User: What is the target, and where does the binder sit on it?

Advisor: It is a DUF6296 family protein from an unclassified Streptomyces, possibly just one domain of it. The site spans several strands and their neighboring loops. Every structure and binding outcome here is a computer prediction, not a measurement.

User: Here is the target sequence: MPRRYELVFPGGLEGGQDTVEVTVTGRTGPGGHPIYEDATGIVQAEISDRSEVRVLATGAGQDPAHGVTARPLAS

And the starting design, a 92-residue helical minibinder: SNRNYSPKEAADILETFMRYLYKGKLEKLSEEKLQQAIDVVEKYDPYRAEILKDYRRAKSKKEKRAYKYLIIAFLGERGKELIREFRRRAAQ

Modelled complex:
């Protein structure tokens, strides 16, 4: 599994697609795959070995996020 | 303060918020207009309203930017759906 991914968000802020770099943690998500997080720890995602992304959230509404993809980064 | 908005008012509030969000100008949205968006979303989707409140409360530019990505991921489609529903109600 890559140490880092670039998460690509839908809609993009003006000027093109926006991305967030995320780095592997030592934790495993509810789907059994590694958890990655951005530098702030606010954006957290479970990423499968097929690069399938689940953005993690807490709270009363736990509907899945839509349209976020992951691109592996070197090292 | 929390207010009851007509369907037309709620749609206008959310459309303004979404325009600022997707044009990369959310930090320029007034606190009043941000609170109005929070109030509209909270009535129908308190979970997603909590993400907006987290954005408002965030102390640094890096944290606010991170919450913007969560807003796009979780509220982007839901916000459009709410606007369509409000416009439908306003037309009836």
């Amino acid at each position: 599994m890559p140490r880092r991914y670039e998460l690509v968000f839908p809609g993009g802020l003006e000027g093109g697609q926006d991305t967030v770099e995320v780095t592997v943690t030592g934790r495993t998500g509810p789907g059994g795959h590694p958890i990655y997080e951005d530098a702030t720890g606010i954006v957290q995602a479970e990423i499968s070995d097929r690069s399938e992304v689940r953005v993690l959230a807490t709270g009363a509404g736990q509907d899945p996020a839509h349209g976020v993809t992951a691109r592996p980064l070197a090292s | 303060s929390n207010r009851n908005y007509s369907p037309k008012e709620a749609a206008d509030i959310l459309e303004t918020f979404m325009r600022y969000l997707y044009k990369g100008k959310l930090e320029k949205l007034s606190e009043e207009k941000l609170q109005q968006a929070i109030d509209v979303v909270e009535k129908y989707d308190p979970y997603r309203a909590e993400i907006l409140k987290d954005y408002r409360r965030a102390k640094s530019k890096k944290e606010k930017r991170a919450y913007k990505y969560l807003i796009i991921a979780f509220l982007g489609e839901r916000g459009k759906e709410l606007i369509r529903e409000f416009r439908r109600r306003a037309a009836q």

The binder's Ala66 rests on target Ile42. Its Tyr69 contacts target Phe9, Asp18 and Val20 and hydrogen-bonds to the Thr19 backbone, while its Phe74 covers target Val55, Leu56, Ala57 and Ala65. Would A66G/Y69F/F74L be worth keeping?

Advisor: No, predicted binding declines, so the start remains the working design. Gly66 only grazes the target, Phe69 lacks the hydrogen bond, and Leu74 reaches just target Ala57. Lost packing may be responsible, and glycine tends to weaken helices, but the three effects cannot be separated.

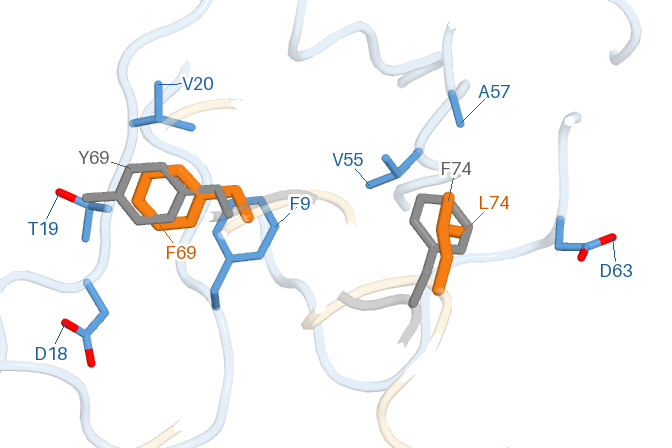
Y69F and F74L near target Phe9, Val20 and Ala57, with old side chains gray, new ones orange and target residues blue. Throughout, dashed lines are the polar contacts of just the one model drawn; the discussion ignores those that don't recur across predictions.

User: Binder Lys23, Lys62 and Lys68 just brush target Glu14, Thr40 and Leu13, respectively. Does K23F/K62Y/K68L damage the interface?

Advisor: Yes, binding likely suffers badly, and it is dropped. No reliable bound arrangement emerges, so contacts cannot explain the result. Removing three positive charges near an acidic target surface is one possible cause.

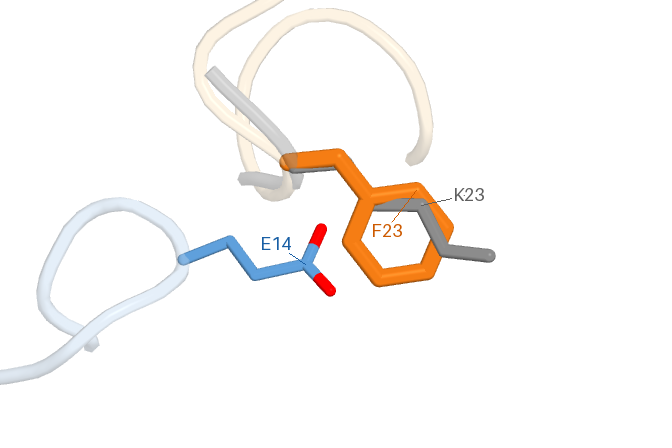
K23F beside target Glu14, with the variant laid onto the earlier design's pose.

User: Binder Arg65 forms a salt bridge with target Asp18. Up, down or flat: binding after R65K?

Advisor: Flat, as predicted, so the arginine stays. Lys65 makes no lasting contact with the target, which suggests that this salt bridge contributes little here.

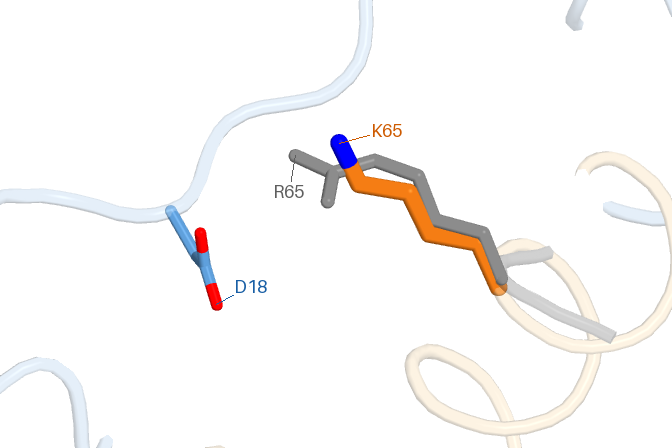
R65K near target Asp18.

User: Take Y69F alone, at the tyrosine that lies on target Phe9 and Val20 and bonds to the Thr19 backbone. Does it gain or lose affinity?

Advisor: It gains predicted affinity and becomes the working design. Phe69 gives up the hydrogen bond but still lies against target Phe9, Asp18, Thr19 and Val20. A purely nonpolar ring probably suits this largely greasy spot, since a hydroxyl must shed water to enter. The earlier triple's loss therefore likely involves A66G, F74L or both.

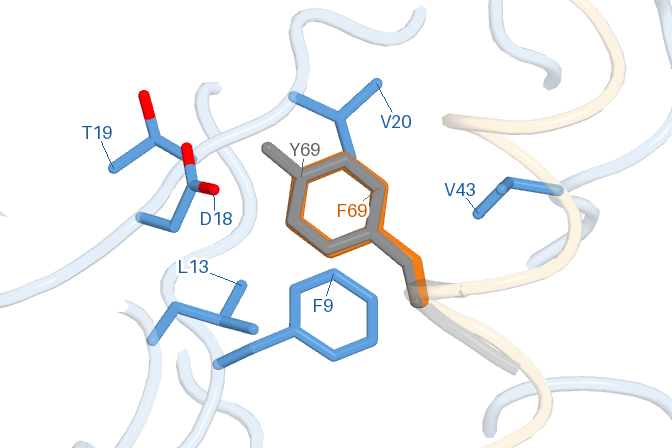
Y69F among target Phe9, Asp18, Thr19 and Val20.

User: Binder Phe74 now lies over target Val55, Leu56 and Ala57. Before F74E goes on an order sheet, does it hurt binding?

Advisor: Yes, modelled binding suffers, and Phe74 stays. Glu74 keeps only target Ala57, and binder Leu70 slips off target Ile42 and Val43. In this setting, the ring seems to provide nonpolar packing that glutamate cannot replace.

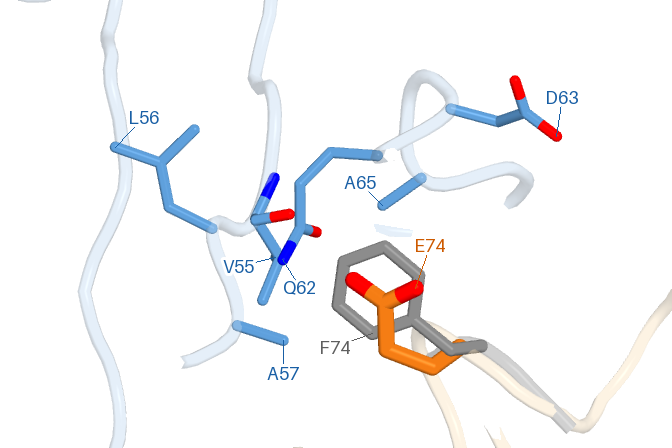
F74E near target Val55, Leu56 and Ala57.

User: Binder Ile72 touches target Pro10 and Leu13. If I72Y were adopted, would it be worth keeping?

Advisor: Yes, predicted binding improves, and it joins the working design. Tyr72 spans target Phe9, Pro10 and Val68. Binder Phe69 moves from target Asp18 and Thr19 toward Leu7 and Val43, and binder Lys68 gains a salt bridge to target Asp18. The broad ring probably covers more surface and helps seat its neighbor among nonpolar residues.

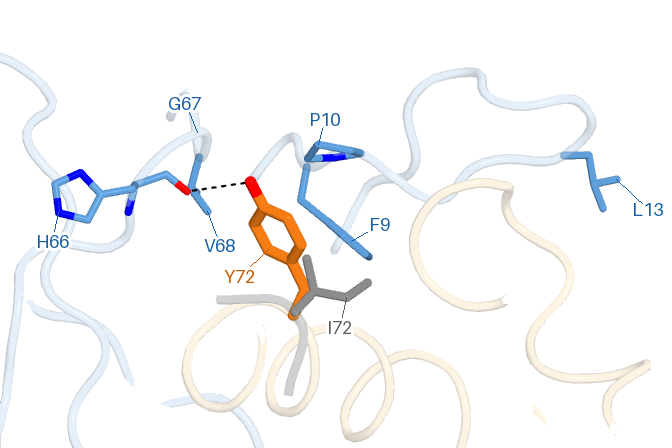
I72Y beside target Phe9, Pro10 and Val68.

User: Binder Met18 has no regular target contact, Lys68 bonds to target Asp18 and the Gly11 backbone, and Phe74 touches target Val55 and Ala57. Can you tell me whether M18L/K68R/F74E damages the interface?

Advisor: No, it likely benefits binding, and all three carry forward. Leu18 makes no steady contact, Arg68 keeps both polar links, and Glu74 only skims the target. Binder Tyr72 extends to target His66 and Gly67, and binder Glu77 meets that histidine too. F74E was predicted to hurt alone, so either its partners outweigh it or the ring at 74 matters less with Tyr72 present.

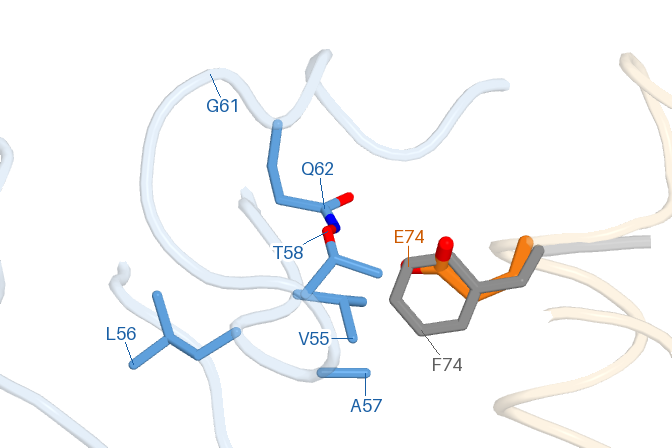
F74E near target Val55, Ala57 and Thr58.

User: Binder Lys23 shares a backbone hydrogen bond with target Gly15, Arg48 now has no firm contact, and Arg65 meets target Asp18 and Val20. Up, down or flat after K23R/R48I/R65K?

Advisor: Up, by prediction, and this is the new working design. Lys65 keeps the salt bridge and adds a hydrogen bond to the target's Thr19 backbone. The backbones of binder Arg23 and Gly24 bond to target Glu14 and Gly12, while Ile48 makes no steady contact. The added bonds may help, but no single change can take the credit, and R65K alone was neutral earlier.

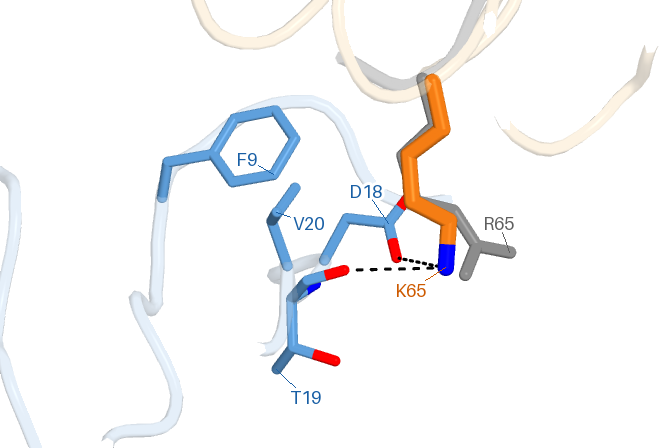
R65K beside target Asp18, Thr19 and Val20.

User: Binder Gln36, in helix 2, has no consistent target contact. Does Q36E gain or lose affinity?

Advisor: Neither; computed affinity is about the same, and Gln36 stays. Glu36 is also away from the target. The backbone bonds from binder Arg23 and Gly24 disappear, hinting that they matter little.

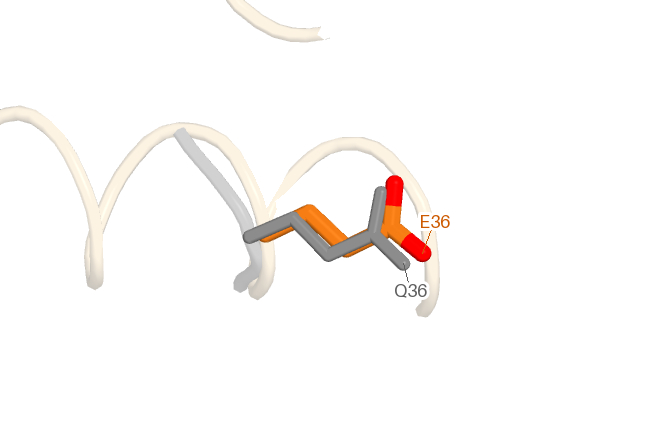
Q36E, with no target residue close enough to be drawn.

User: Binder Arg68 links target Asp18 and the Gly11 backbone. Before R68Y is ordered, does it hurt binding?

Advisor: Yes, binding is expected to suffer, so Arg68 remains. Tyr68 leans on target Phe9 but makes neither polar link. A long, positive side chain apparently serves better here than extra ring packing.

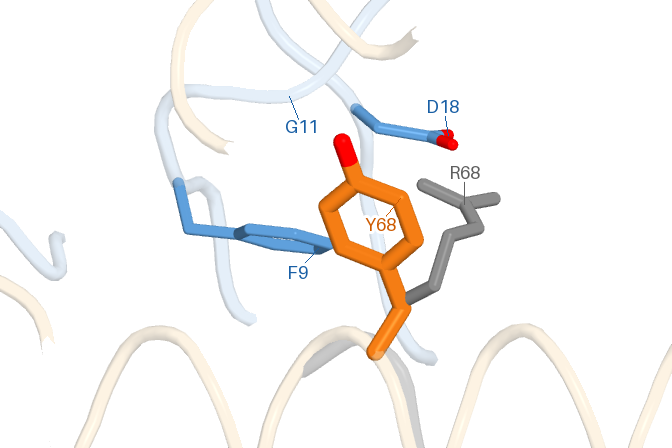
R68Y near target Phe9, Gly11 and Asp18.

User: Binder Phe69 nestles among target Leu7, Phe9, Val20, Val43, Val55 and Val68. Binder Tyr72 reaches from target Phe9 and Pro10 to Val68 and bonds to the His66 backbone, while Glu74 grazes the surface around target Ala57. Would F69N/Y72I/E74N be worth adopting?

Advisor: No, predicted binding declines steeply. Asn69 touches target Phe9 and hydrogen-bonds to Asp18, Ile72 reaches only target Pro10, and Asn74 stays peripheral. Removing both rings probably strips out the core of the interface, though their shares are unknown.

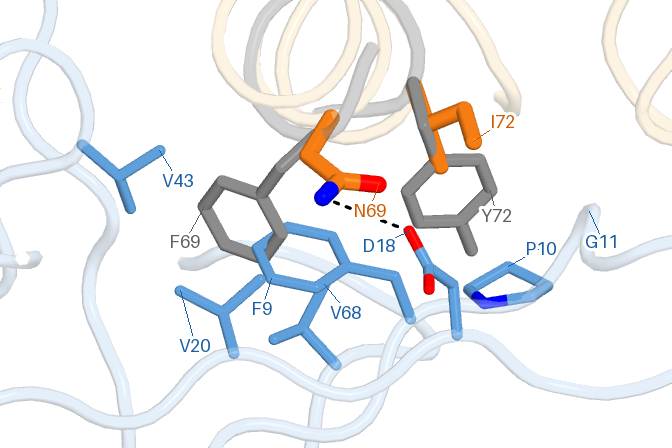
F69N and Y72I near target Phe9, Pro10, Asp18 and Val68.

User: Binder Tyr22, Tyr67 and Arg78 rest on target Pro10, Ile42 and Ala60, respectively. Does Y22R/Y67F/R78F damage the interface?

Advisor: Yes, binding likely suffers greatly, and the working design stands. Arg22 only brushes target Pro10 and Gly11, Phe67 keeps its contact, and Phe78 loses hold of the target. Losing the ring against the proline is a plausible cause, but it is not isolated.

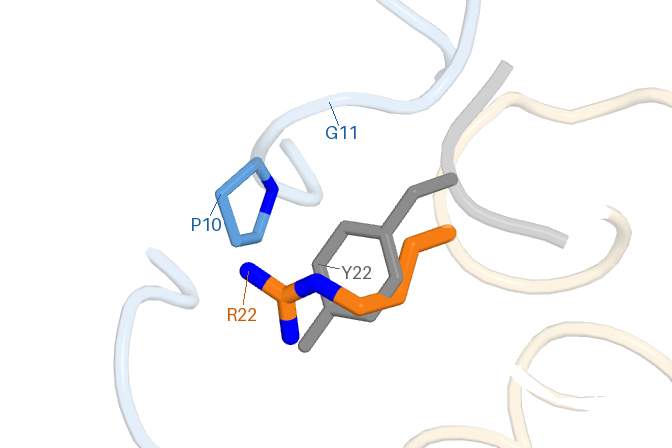
Y22R beside target Pro10 and Gly11.

User: Binder Phe69 sits in the pocket lined by target Leu7, Phe9 and the valines. Up, down or flat after F69Y?

Advisor: Sharply down in the prediction, so Phe69 stays. Tyr69 hydrogen-bonds to target Asp18 and the Thr19 backbone but leaves Leu7, Val43, Val55 and Val68. The hydroxyl seems to draw the ring toward the polar rim, and the new bonds apparently cannot repay the lost burial.

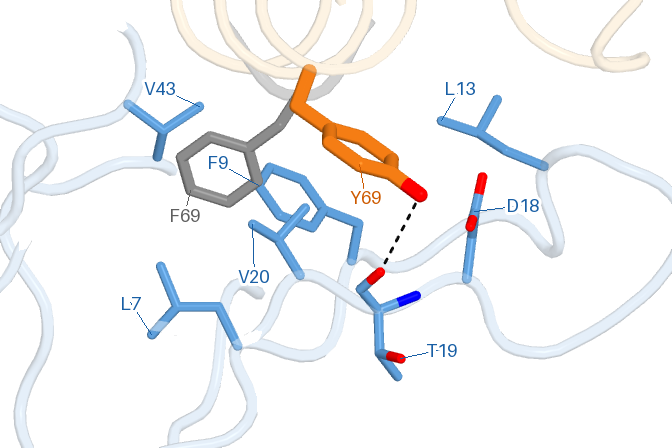
F69Y among target Leu7, Phe9, Asp18, Thr19 and Val43.

User: Binder Arg23 has a backbone bond to target Glu14, Asp45 skims target Gly59 and Ala60, and Tyr67 rests on target Ile42. Does R23K/D45N/Y67F gain or lose affinity?

Advisor: Neither; predicted affinity holds, and none is adopted. Lys23 and Asn45 make only glancing contacts, and Phe67 still covers target Ile42. The hydroxyl at 67 looks dispensable, which points to Y22R or R78F for that earlier large loss.

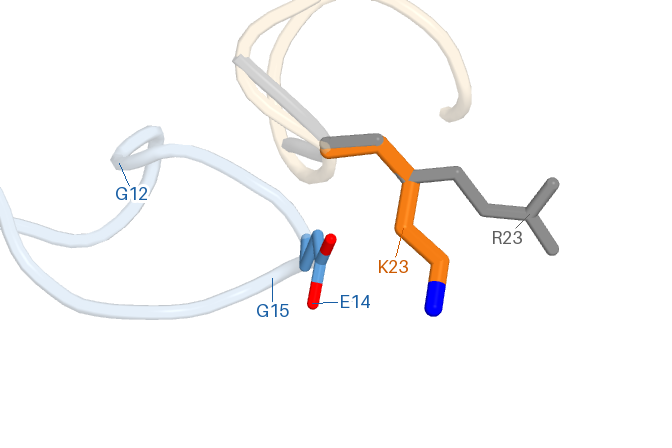
R23K near target Gly12, Glu14 and Gly15.

User: Before F69W goes on the order sheet, replacing the phenylalanine in that nonpolar target pocket, does it hurt binding?

Advisor: Yes, modelled binding suffers heavily, and it is set aside. Trp69 touches the same pocket residues and hydrogen-bonds to the target's Leu7 backbone, but the binder shifts, and its Tyr22, Arg23 and Gly24 lose their contacts. The larger ring probably fits only by displacing the rest of the binder.

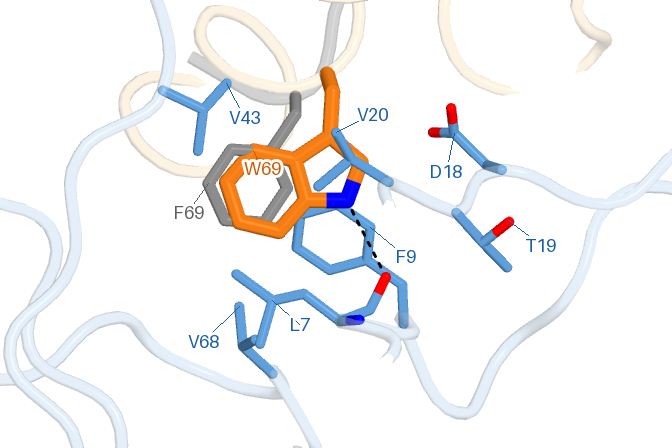
F69W among target Leu7, Phe9, Val20 and Val43.

User: Binder Arg78 lies against target Ala60. Would R78I be worth keeping?

Advisor: Not especially; predicted binding barely changes, so Arg78 stays. Ile78 has no stable target contact, suggesting that this one is expendable. That makes Y22R the leading suspect in Y22R/Y67F/R78F, though phenylalanine at 78 could behave differently.

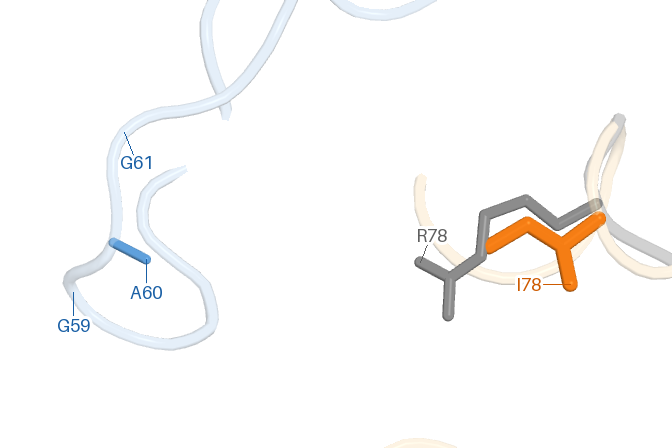
R78I near target Gly59, Ala60 and Gly61.

User: Which design comes out best overall?

Advisor: The one carrying M18L/K23R/R48I/R65K/K68R/Y69F/I72Y/F74E. It is predicted to bind far better than the start, with a confidently modelled interface.

Its sequence is: SNRNYSPKEAADILETFLRYLYRGKLEKLSEEKLQQAIDVVEKYDPYIAEILKDYRRAKSKKEKKAYRFLIYAELGERGKELIREFRRRAAQ

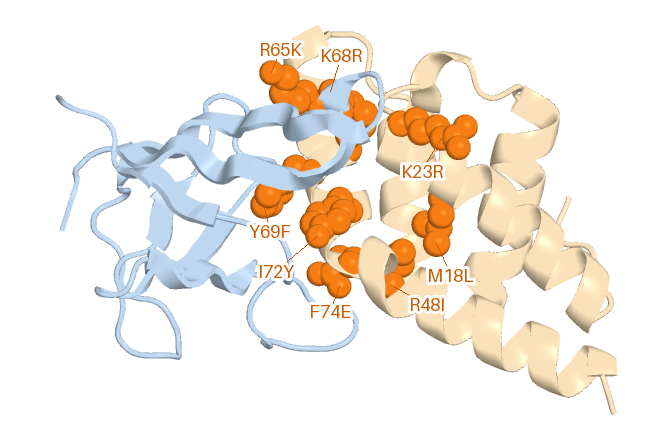
The whole final complex, with the target pale blue, the binder pale orange and side chains that differ from the start as orange spheres.

User: What does this target want from a binder?

Advisor: The predictions favor an interface carried by the binder's fourth helix. Position 69 suits phenylalanine, filling the pocket of target Leu7, Phe9, Val20, Val43, Val55 and Val68. Position 72 suits tyrosine, stretching from target Phe9 and Pro10 to His66. Position 68 favors a long, positive side chain that reaches target Asp18 and the Gly11 backbone.

Around that core, the best design has Lys65 by target Asp18, and Ala66, Tyr67 and Leu70 on target Ile42. Binder Tyr22 on target Pro10 is probably worth preserving. Binder positions 36 and 78 tolerate Q36E and R78I, and the value of 74 depends on context.

The predictions argue against a hydroxyl or extra bulk at 69, trading the positive charge at 68 for a ring, and removing the rings at 69 and 72 together. In this pocket they favor a snug nonpolar fit over added hydrogen bonds.